# Mutating a nanobody against a bacterial DUF4160 protein

The target is a bacterial protein containing a DUF4160 domain, and the binder is a nanobody (VHH) directed at a largely helical patch of its surface.

Target sequence: MPQVFKIGSYWVYFWANENEPLEPIHVHVAQGAPSANATKIWITRAGKCYLSNNNSQIPPRVLRNIMAIIEARSAEVVAKWTSFFGEAHYFC

Starting nanobody: QLQLVESGGGLVQAGGSLRLSCTASGSIAWMGWFRQGPGKEREFVAVILWSDGTTYYVDSVKGRFTISRDNAKNTLYLQMNSLKSEDTAVYYCAATSLYDGSRKYWGKGTRVTVSS

Predicted complex (target, then binder):
Amino acid sequence: MPQVFKIGSYWVYFWANENEPLEPIHVHVAQGAPSANATKIWITRAGKCYLSNNNSQIPPRVLRNIMAIIEARSAEVVAKWTSFFGEAHYFC
Amino acid sequence: QLQLVESGGGLVQAGGSLRLSCTASGSIAWMGWFRQGPGKEREFVAVILWSDGTTYYVDSVKGRFTISRDNAKNTLYLQMNSLKSEDTAVYYCAATSLYDGSRKYWGKGTRVTVSS
Repeated sequence: MPQVFKIGSYWVYFWANENEPLEPIHVHVAQGAPSANATKIWITRAGKCYLSNNNSQIPPRVLRNIMAIIEARSAEVVAKWTSFFGEAHYFC
Repeated sequence: QLQLVESGGGLVQAGGSLRLSCTASGSIAWMGWFRQGPGKEREFVAVILWSDGTTYYVDSVKGRFTISRDNAKNTLYLQMNSLKSEDTAVYYCAATSLYDGSRKYWGKGTRVTVSS
């Protein structure tokens, strides 16, 4: 399971085995260990974050800040995803 | 459209300090610093969110670098202390516009050289 980077105590990552069929590029955000119910964020073609769900209930102010930081570092996400899967499709 | 102008780079001895500045034209959502060392890819250094001043740093600079801003001057700063030879790089200011979509805008860069 590729980890892209940390934001404070939160890991930003994606699952290696969620690719049949390959979903649009996204990351999960979790505090501590990776979880099936981690917050899910799509990375848009423009390099922005589009919230899929906040199932782990990250507080709204913290989530807004995490999403802005992921936007700043979106090139790292795209590079790691593309290196791992060979391609990227975008939700939007 | 954002225009970004960096300054403050130079030659400094290891253990020394430098302060980088970047002045932006336009409305900002976030600003940050990236750097590109010799033969390396551009890497993230630090970001500040313009709305509330929240900062975030890559681990290798925590405790040594401080990102800050002056809202009145639309200016971003990077105070770099306890500099190491591995901090040698061209430092780029980056930002995204509050109103103009999601593109990253980049300055021309300012060179920082840390001698041992």

The site comprises helical target residues between N65 and E76, bordered by strands and a loop. Numbering is sequential along each chain and follows no antibody scheme. All structures and binding outcomes here are computed from models of the complex, and none is measured.

In the starting model, binder W30 rests against target A72, binder F44 against target R73, and binder L49 against target N65 and A68. Binder T54, Y56 and K104 add hydrogen bonds. Each round makes one mutation in the incumbent, the best design so far, and compares the two.

## Round 1: L49->F

L49->F is predicted to be severely damaging. The leucine lies against target N65 and A68, whereas the phenylalanine variant has no reliable placement on the target. A rigid ring may be too bulky this close to the helix, and L49 stays.

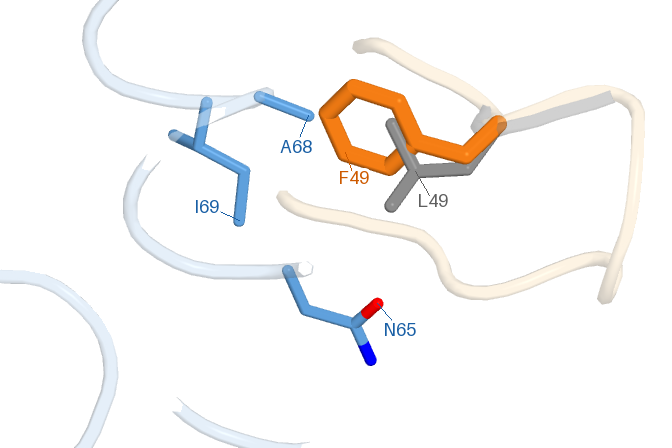
L49->F overlaid on the incumbent's pose, with the old side chain gray, the new one orange, and target N65, A68 and I69 blue. Throughout, dashed lines are the polar contacts of just the one model drawn; only those that persist from model to model count as bonds in the text.

## Round 2: T96->I

T96->I is predicted to strengthen binding. Threonine makes no consistent contact, while isoleucine just reaches target K48 and E71. Both charged residues have hydrocarbon stems, which may favor a larger, nonpolar neighbor. The I96 variant becomes the incumbent.

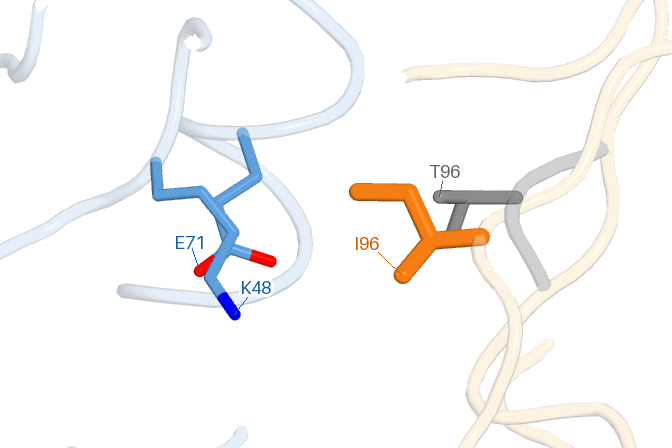
T96->I beside target K48 and E71.

## Round 3: S51->D

The S51->D variant is expected to be a much weaker binder. Serine only grazes target R64, and with aspartate the modelled complex becomes uncertain. An acid near an arginine might look attractive, so this contact does not explain the loss. S51 is kept.

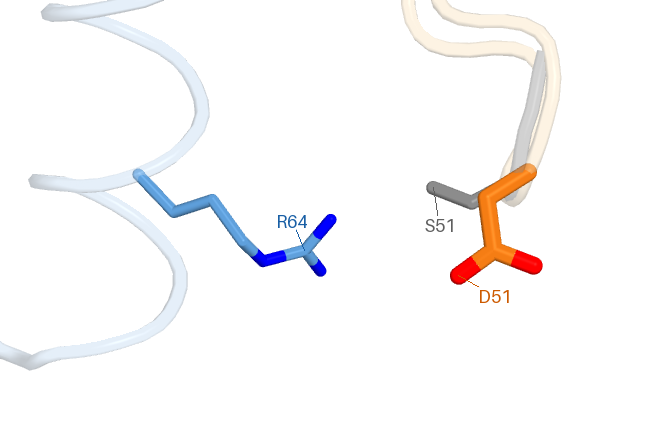
S51->D overlaid on the incumbent's pose near target R64.

## Round 4: Y56->W

Y56->W is far inferior by the score. In the incumbent, tyrosine hydrogen-bonds to the target's K6 backbone and to R73, and it packs against target I7, I69 and R73. Tryptophan yields no dependable pose. It lacks the hydroxyl, and its larger ring probably fits poorly between strand and helix.

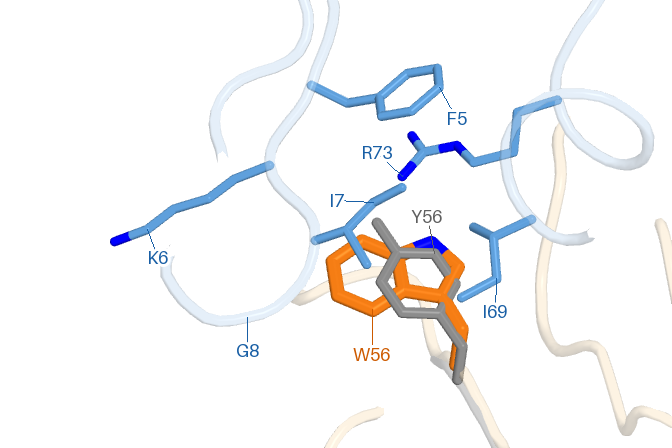
Y56->W overlaid on the incumbent's pose among target K6, I7, I69 and R73.

## Round 5: S51->T

S51->T is predicted to weaken binding sharply. Serine's light touch on target R64 disappears, and threonine finds no steady partner. So small a contact hardly accounts for the result. Since aspartate also fares badly, the binder loop may need serine's small size to hold its shape.

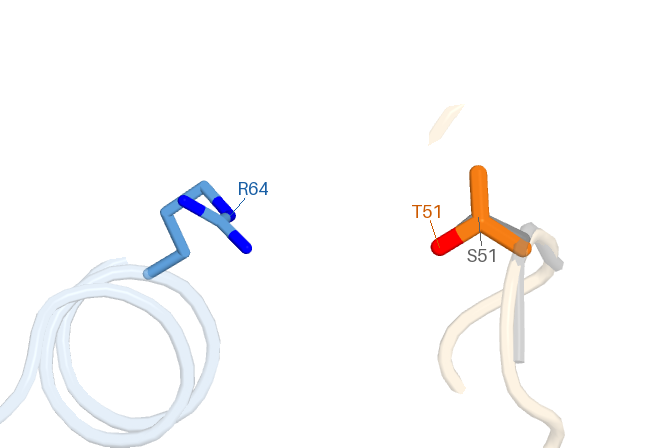
S51->T beside target R64.

## Round 6: D52->F

D52->F is predicted to be damaging. Aspartate lies against target R61 and forms a salt bridge with it, whereas phenylalanine only brushes target R61 and R64. Binder T54 also loses its hydrogen bond to target N65. This edge of the site appears to prefer a polar side chain, and D52 stays.

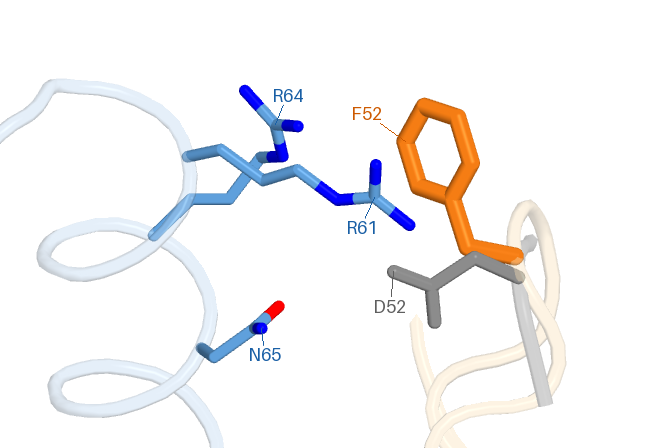
D52->F with target R61, R64 and N65.

## Round 7: K104->Y

K104->Y is predicted to weaken binding greatly. Lysine hydrogen-bonds to the target's E71 backbone and to S74, but the tyrosine variant cannot be placed with confidence. A flexible chain ending in an amine probably reaches these oxygens in a way that a stiff ring cannot.

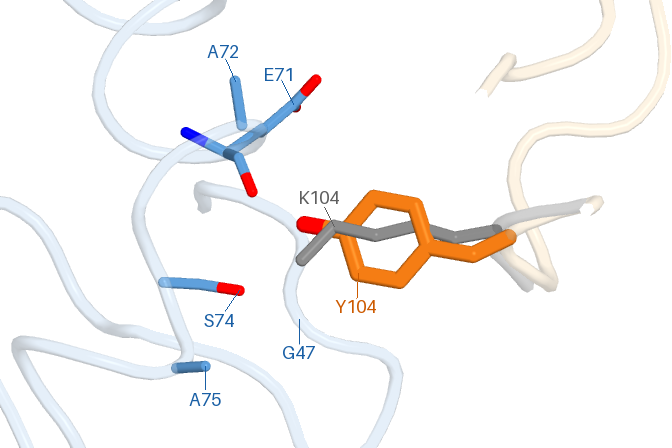
K104->Y overlaid on the incumbent's pose near target E71, A72 and S74.

## Round 8: Y56->Q

Y56->Q is predicted to be advantageous. Glutamine preserves the hydrogen bond to the target's K6 backbone and the packing against I7, I69 and R73, though it lacks tyrosine's hydrogen bond to R73 in this model. Elsewhere, binder D52 gains a hydrogen bond to target N65, binder F44 leaves target A72, and binder K104 loses its bond to target S74.

These mixed changes offer no single explanation, but a slimmer polar side chain may let the surfaces settle together more easily. Q56 joins I96 in the incumbent.

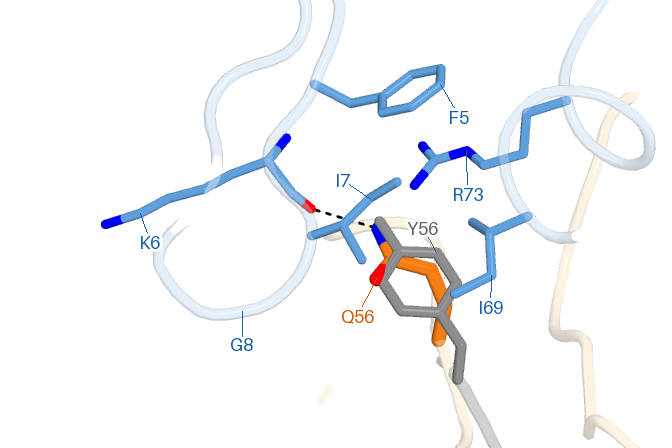
Y56->Q among target K6, I7, I69 and R73.

## Round 9: D52->Q

D52->Q is predicted to be tolerated, with essentially no change. In the current incumbent, aspartate hydrogen-bonds to target N65, and glutamine does the same. Taken with the phenylalanine result, this suggests that hydrogen bonding matters more here than negative charge. With no gain, D52 is retained.

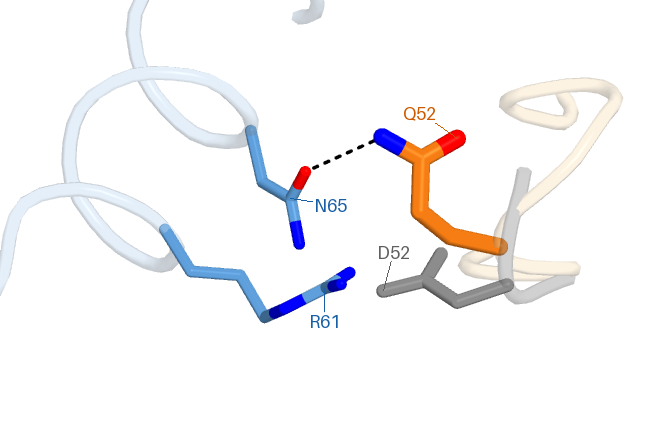
D52->Q with target R61 and N65.

## Round 10: T54->Y

The T54->Y variant is far inferior by the score. Threonine sits at the very edge of contact with target N65 and I69, and tyrosine leaves no trustworthy model of the complex. A light contact need not mean spare room, and the ring may simply be too large.

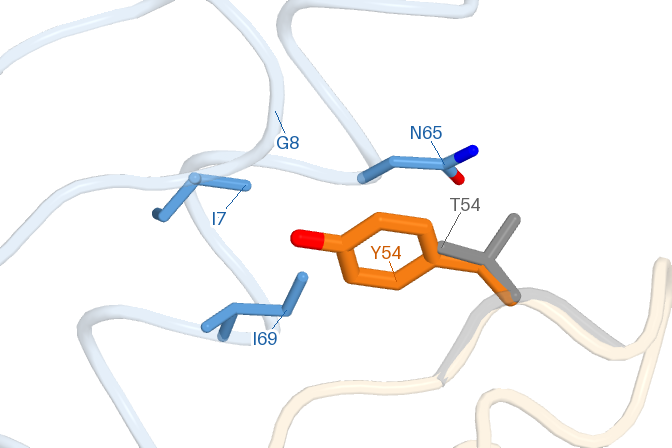
T54->Y overlaid on the incumbent's pose near target I7, G8, N65 and I69.

## Round 11: G101->D

G101->D is predicted to be tolerated, leaving binding about the same. The binder backbone hydrogen-bonds to target K48 in both designs, and aspartate adds a salt bridge to that lysine. The cost of stripping water from the charges, or of replacing glycine in a loop, may offset the attraction. The incumbent keeps G101.

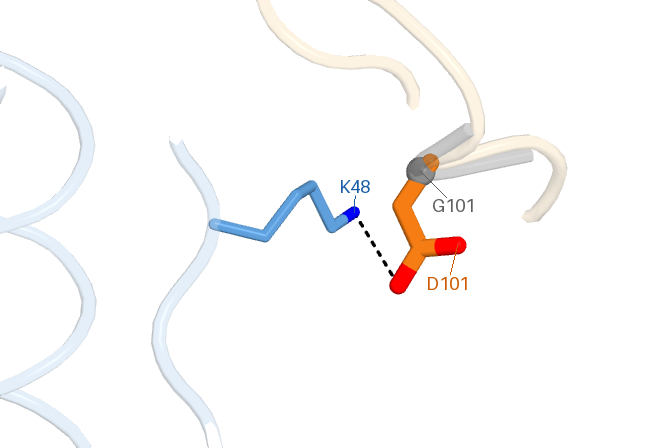
G101->D beside target K48.

## Round 12: W30->M

W30->M is predicted to be highly damaging. Tryptophan covers target E71 and A72, while the methionine variant finds no convincing position on the target. Methionine is hydrophobic too, so the loss suggests that the broad, flat shape of the indole ring matters.

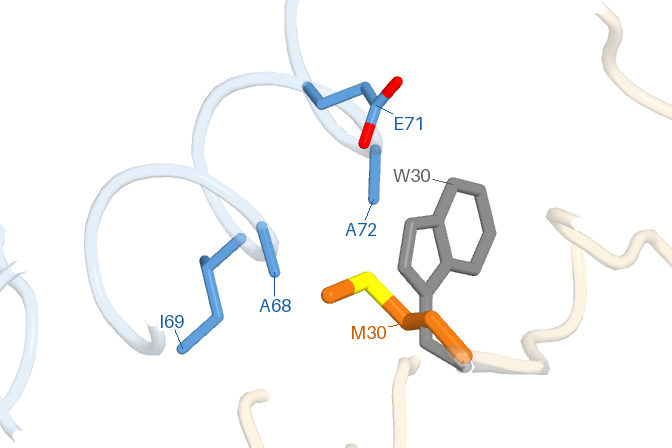
W30->M overlaid on the incumbent's pose near target A68, E71 and A72.

## Round 13: W30->Y

With W30->Y, the nanobody is expected to be a far weaker binder. Tryptophan's packing against target E71 and A72 gives way to an uncertain complex. Aromatic character alone seems insufficient, perhaps because a single ring covers too little of the helix.

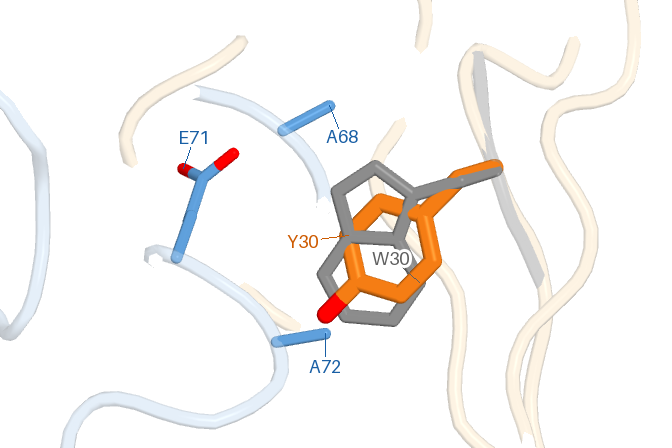
W30->Y overlaid on the incumbent's pose near target A68, E71 and A72.

## Round 14: K104->E

K104->E is predicted to weaken binding severely. The incumbent's lysine donates a hydrogen bond to the backbone of target E71, and no reliable pose emerges with glutamate. A carboxylate cannot donate that bond and may be repelled by E71 itself. Together with the tyrosine result, this points to a need for a flexible, positive donor.

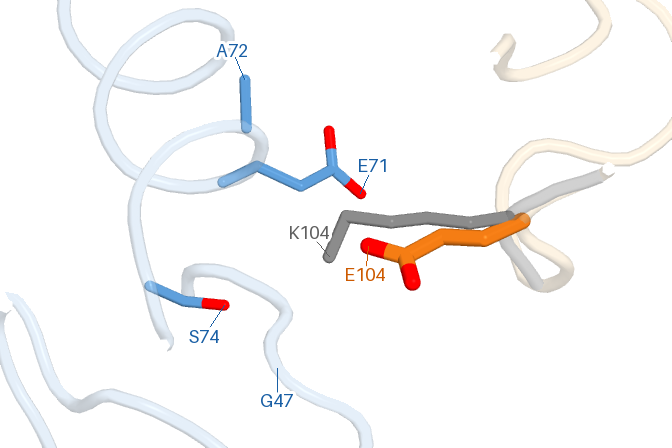
K104->E overlaid on the incumbent's pose near target E71, A72 and S74.

## Round 15: W30->R

W30->R is greatly inferior by the score. Arginine could in principle pair with target E71, yet replacing the indole that lies over target E71 and A72 leaves the binding geometry unresolved. As with methionine and tyrosine, the likely deficit is tryptophan's wide packing surface. W30 stays.

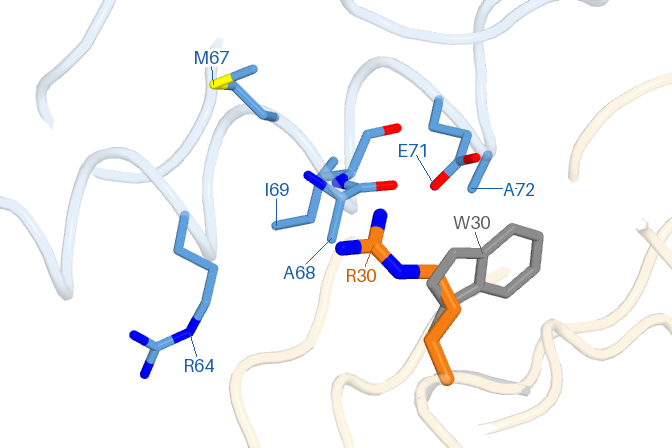
W30->R overlaid on the incumbent's pose near target R64, A68, E71 and A72.

## Round 16: I96->F

I96->F is superior by the score. Isoleucine packs only against target E71, whereas phenylalanine spans target G47, K48 and E71. Binder W30 gains contact with target A68 and binder K104 regains its hydrogen bond to target S74, although binder G101 loses its backbone bond to target K48. The ring appears to fill the space between strand and helix more completely, and F96 is carried forward with Q56.

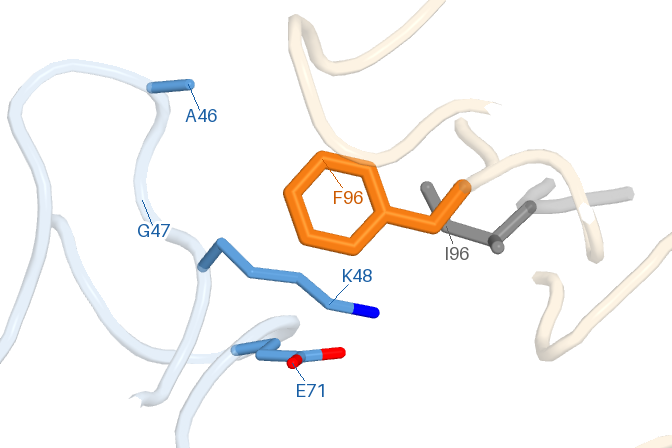
I96->F with target A46, G47, K48 and E71.

## Round 17: F96->N

F96->N is predicted to be strongly damaging. Asparagine keeps none of the ring's contacts with target G47, K48 and E71. Binder W30 also loses its packing against target A68 and E71 and its hydrogen bond to E71, while binder K104 picks up contact with target A72. Like threonine, asparagine is probably too small and polar for this space, so F96 remains.

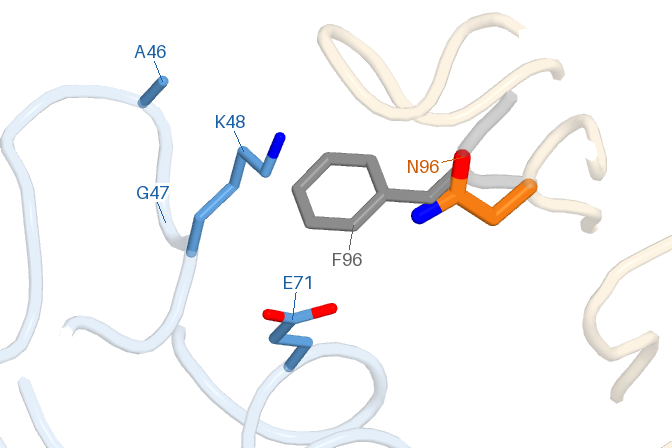
F96->N with target A46, G47, K48 and E71.

## Round 18: R103->P

The R103->P variant is expected to be a much weaker binder. Arginine merely skims target A46, yet with proline the nanobody has no well-defined placement. That contact explains little. More plausibly, proline distorts the binder backbone that positions neighboring K104.

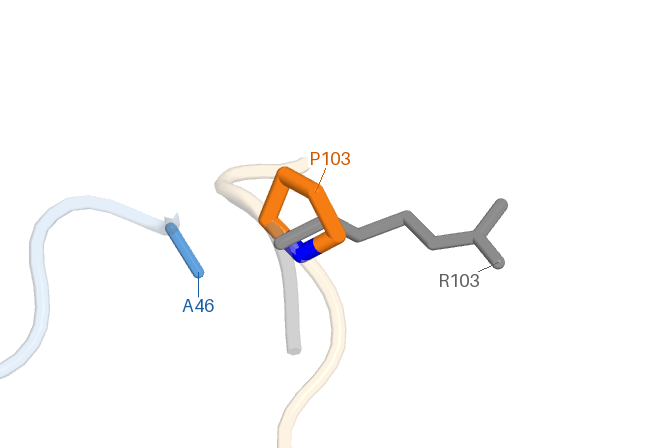
R103->P near target A46.

## Round 19: V47->I

V47->I is predicted to weaken binding. Valine rests on target A72; isoleucine keeps that contact and adds target I69, while binder F34 also comes to meet target A72. The added contacts do not explain the decline, although the extra methyl group may crowd an already snug fit. V47 is retained.

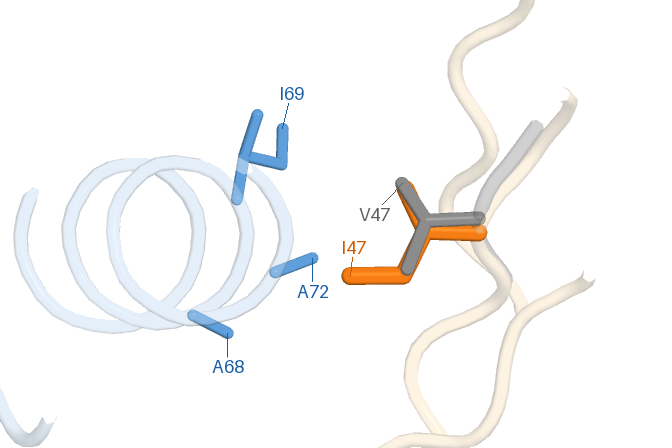
V47->I with target A68, I69 and A72.

## The resulting design: Y56->Q and T96->F

The best design carries Y56->Q and T96->F, the latter reached by way of isoleucine. It is expected to be a far stronger binder than the starting nanobody, and its interface is modelled with confidence.

Final nanobody: QLQLVESGGGLVQAGGSLRLSCTASGSIAWMGWFRQGPGKEREFVAVILWSDGTTQYVDSVKGRFTISRDNAKNTLYLQMNSLKSEDTAVYYCAAFSLYDGSRKYWGKGTRVTVSS

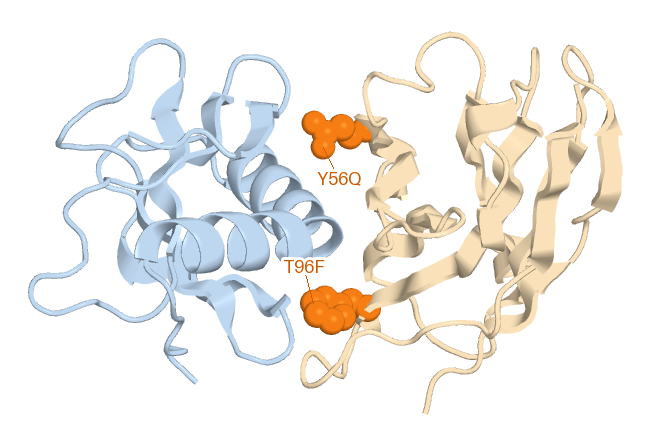
The whole final complex, with the target pale blue, the binder pale orange, and the side chains that differ from the start as orange spheres.

## What this target wants from a binder

The predictions favor broad aromatic surfaces around target E71. Tryptophan at binder position 30 covers target A68, E71 and A72 and hydrogen-bonds to E71, while phenylalanine at binder position 96 extends the packing to target G47 and K48. Close to the helix they favor modest aliphatic side chains, with binder V47 on target A72 and binder L49 on target N65 and A68. Binder F44 meets target R73, though alternatives there are untested.

Around this core, the models favor well-fitted hydrogen-bonding groups. Binder Q56 bonds to the target's K6 backbone and, in the final model, to R73. Binder K104 bonds to the target's E71 backbone and to S74. Binder D52 and T54 both engage target N65, and glutamine serves about equally well at position 52.

On the binder, the predictions argue against added bulk at positions 47, 49 and 54, tryptophan at 56, phenylalanine at 52, a small polar residue at 96 and proline at 103. They also disfavor every replacement tried for W30, S51 and K104. An extra contact or salt bridge does not by itself improve predicted binding; the side chains that fare best appear to be those whose size and shape suit their place on the target.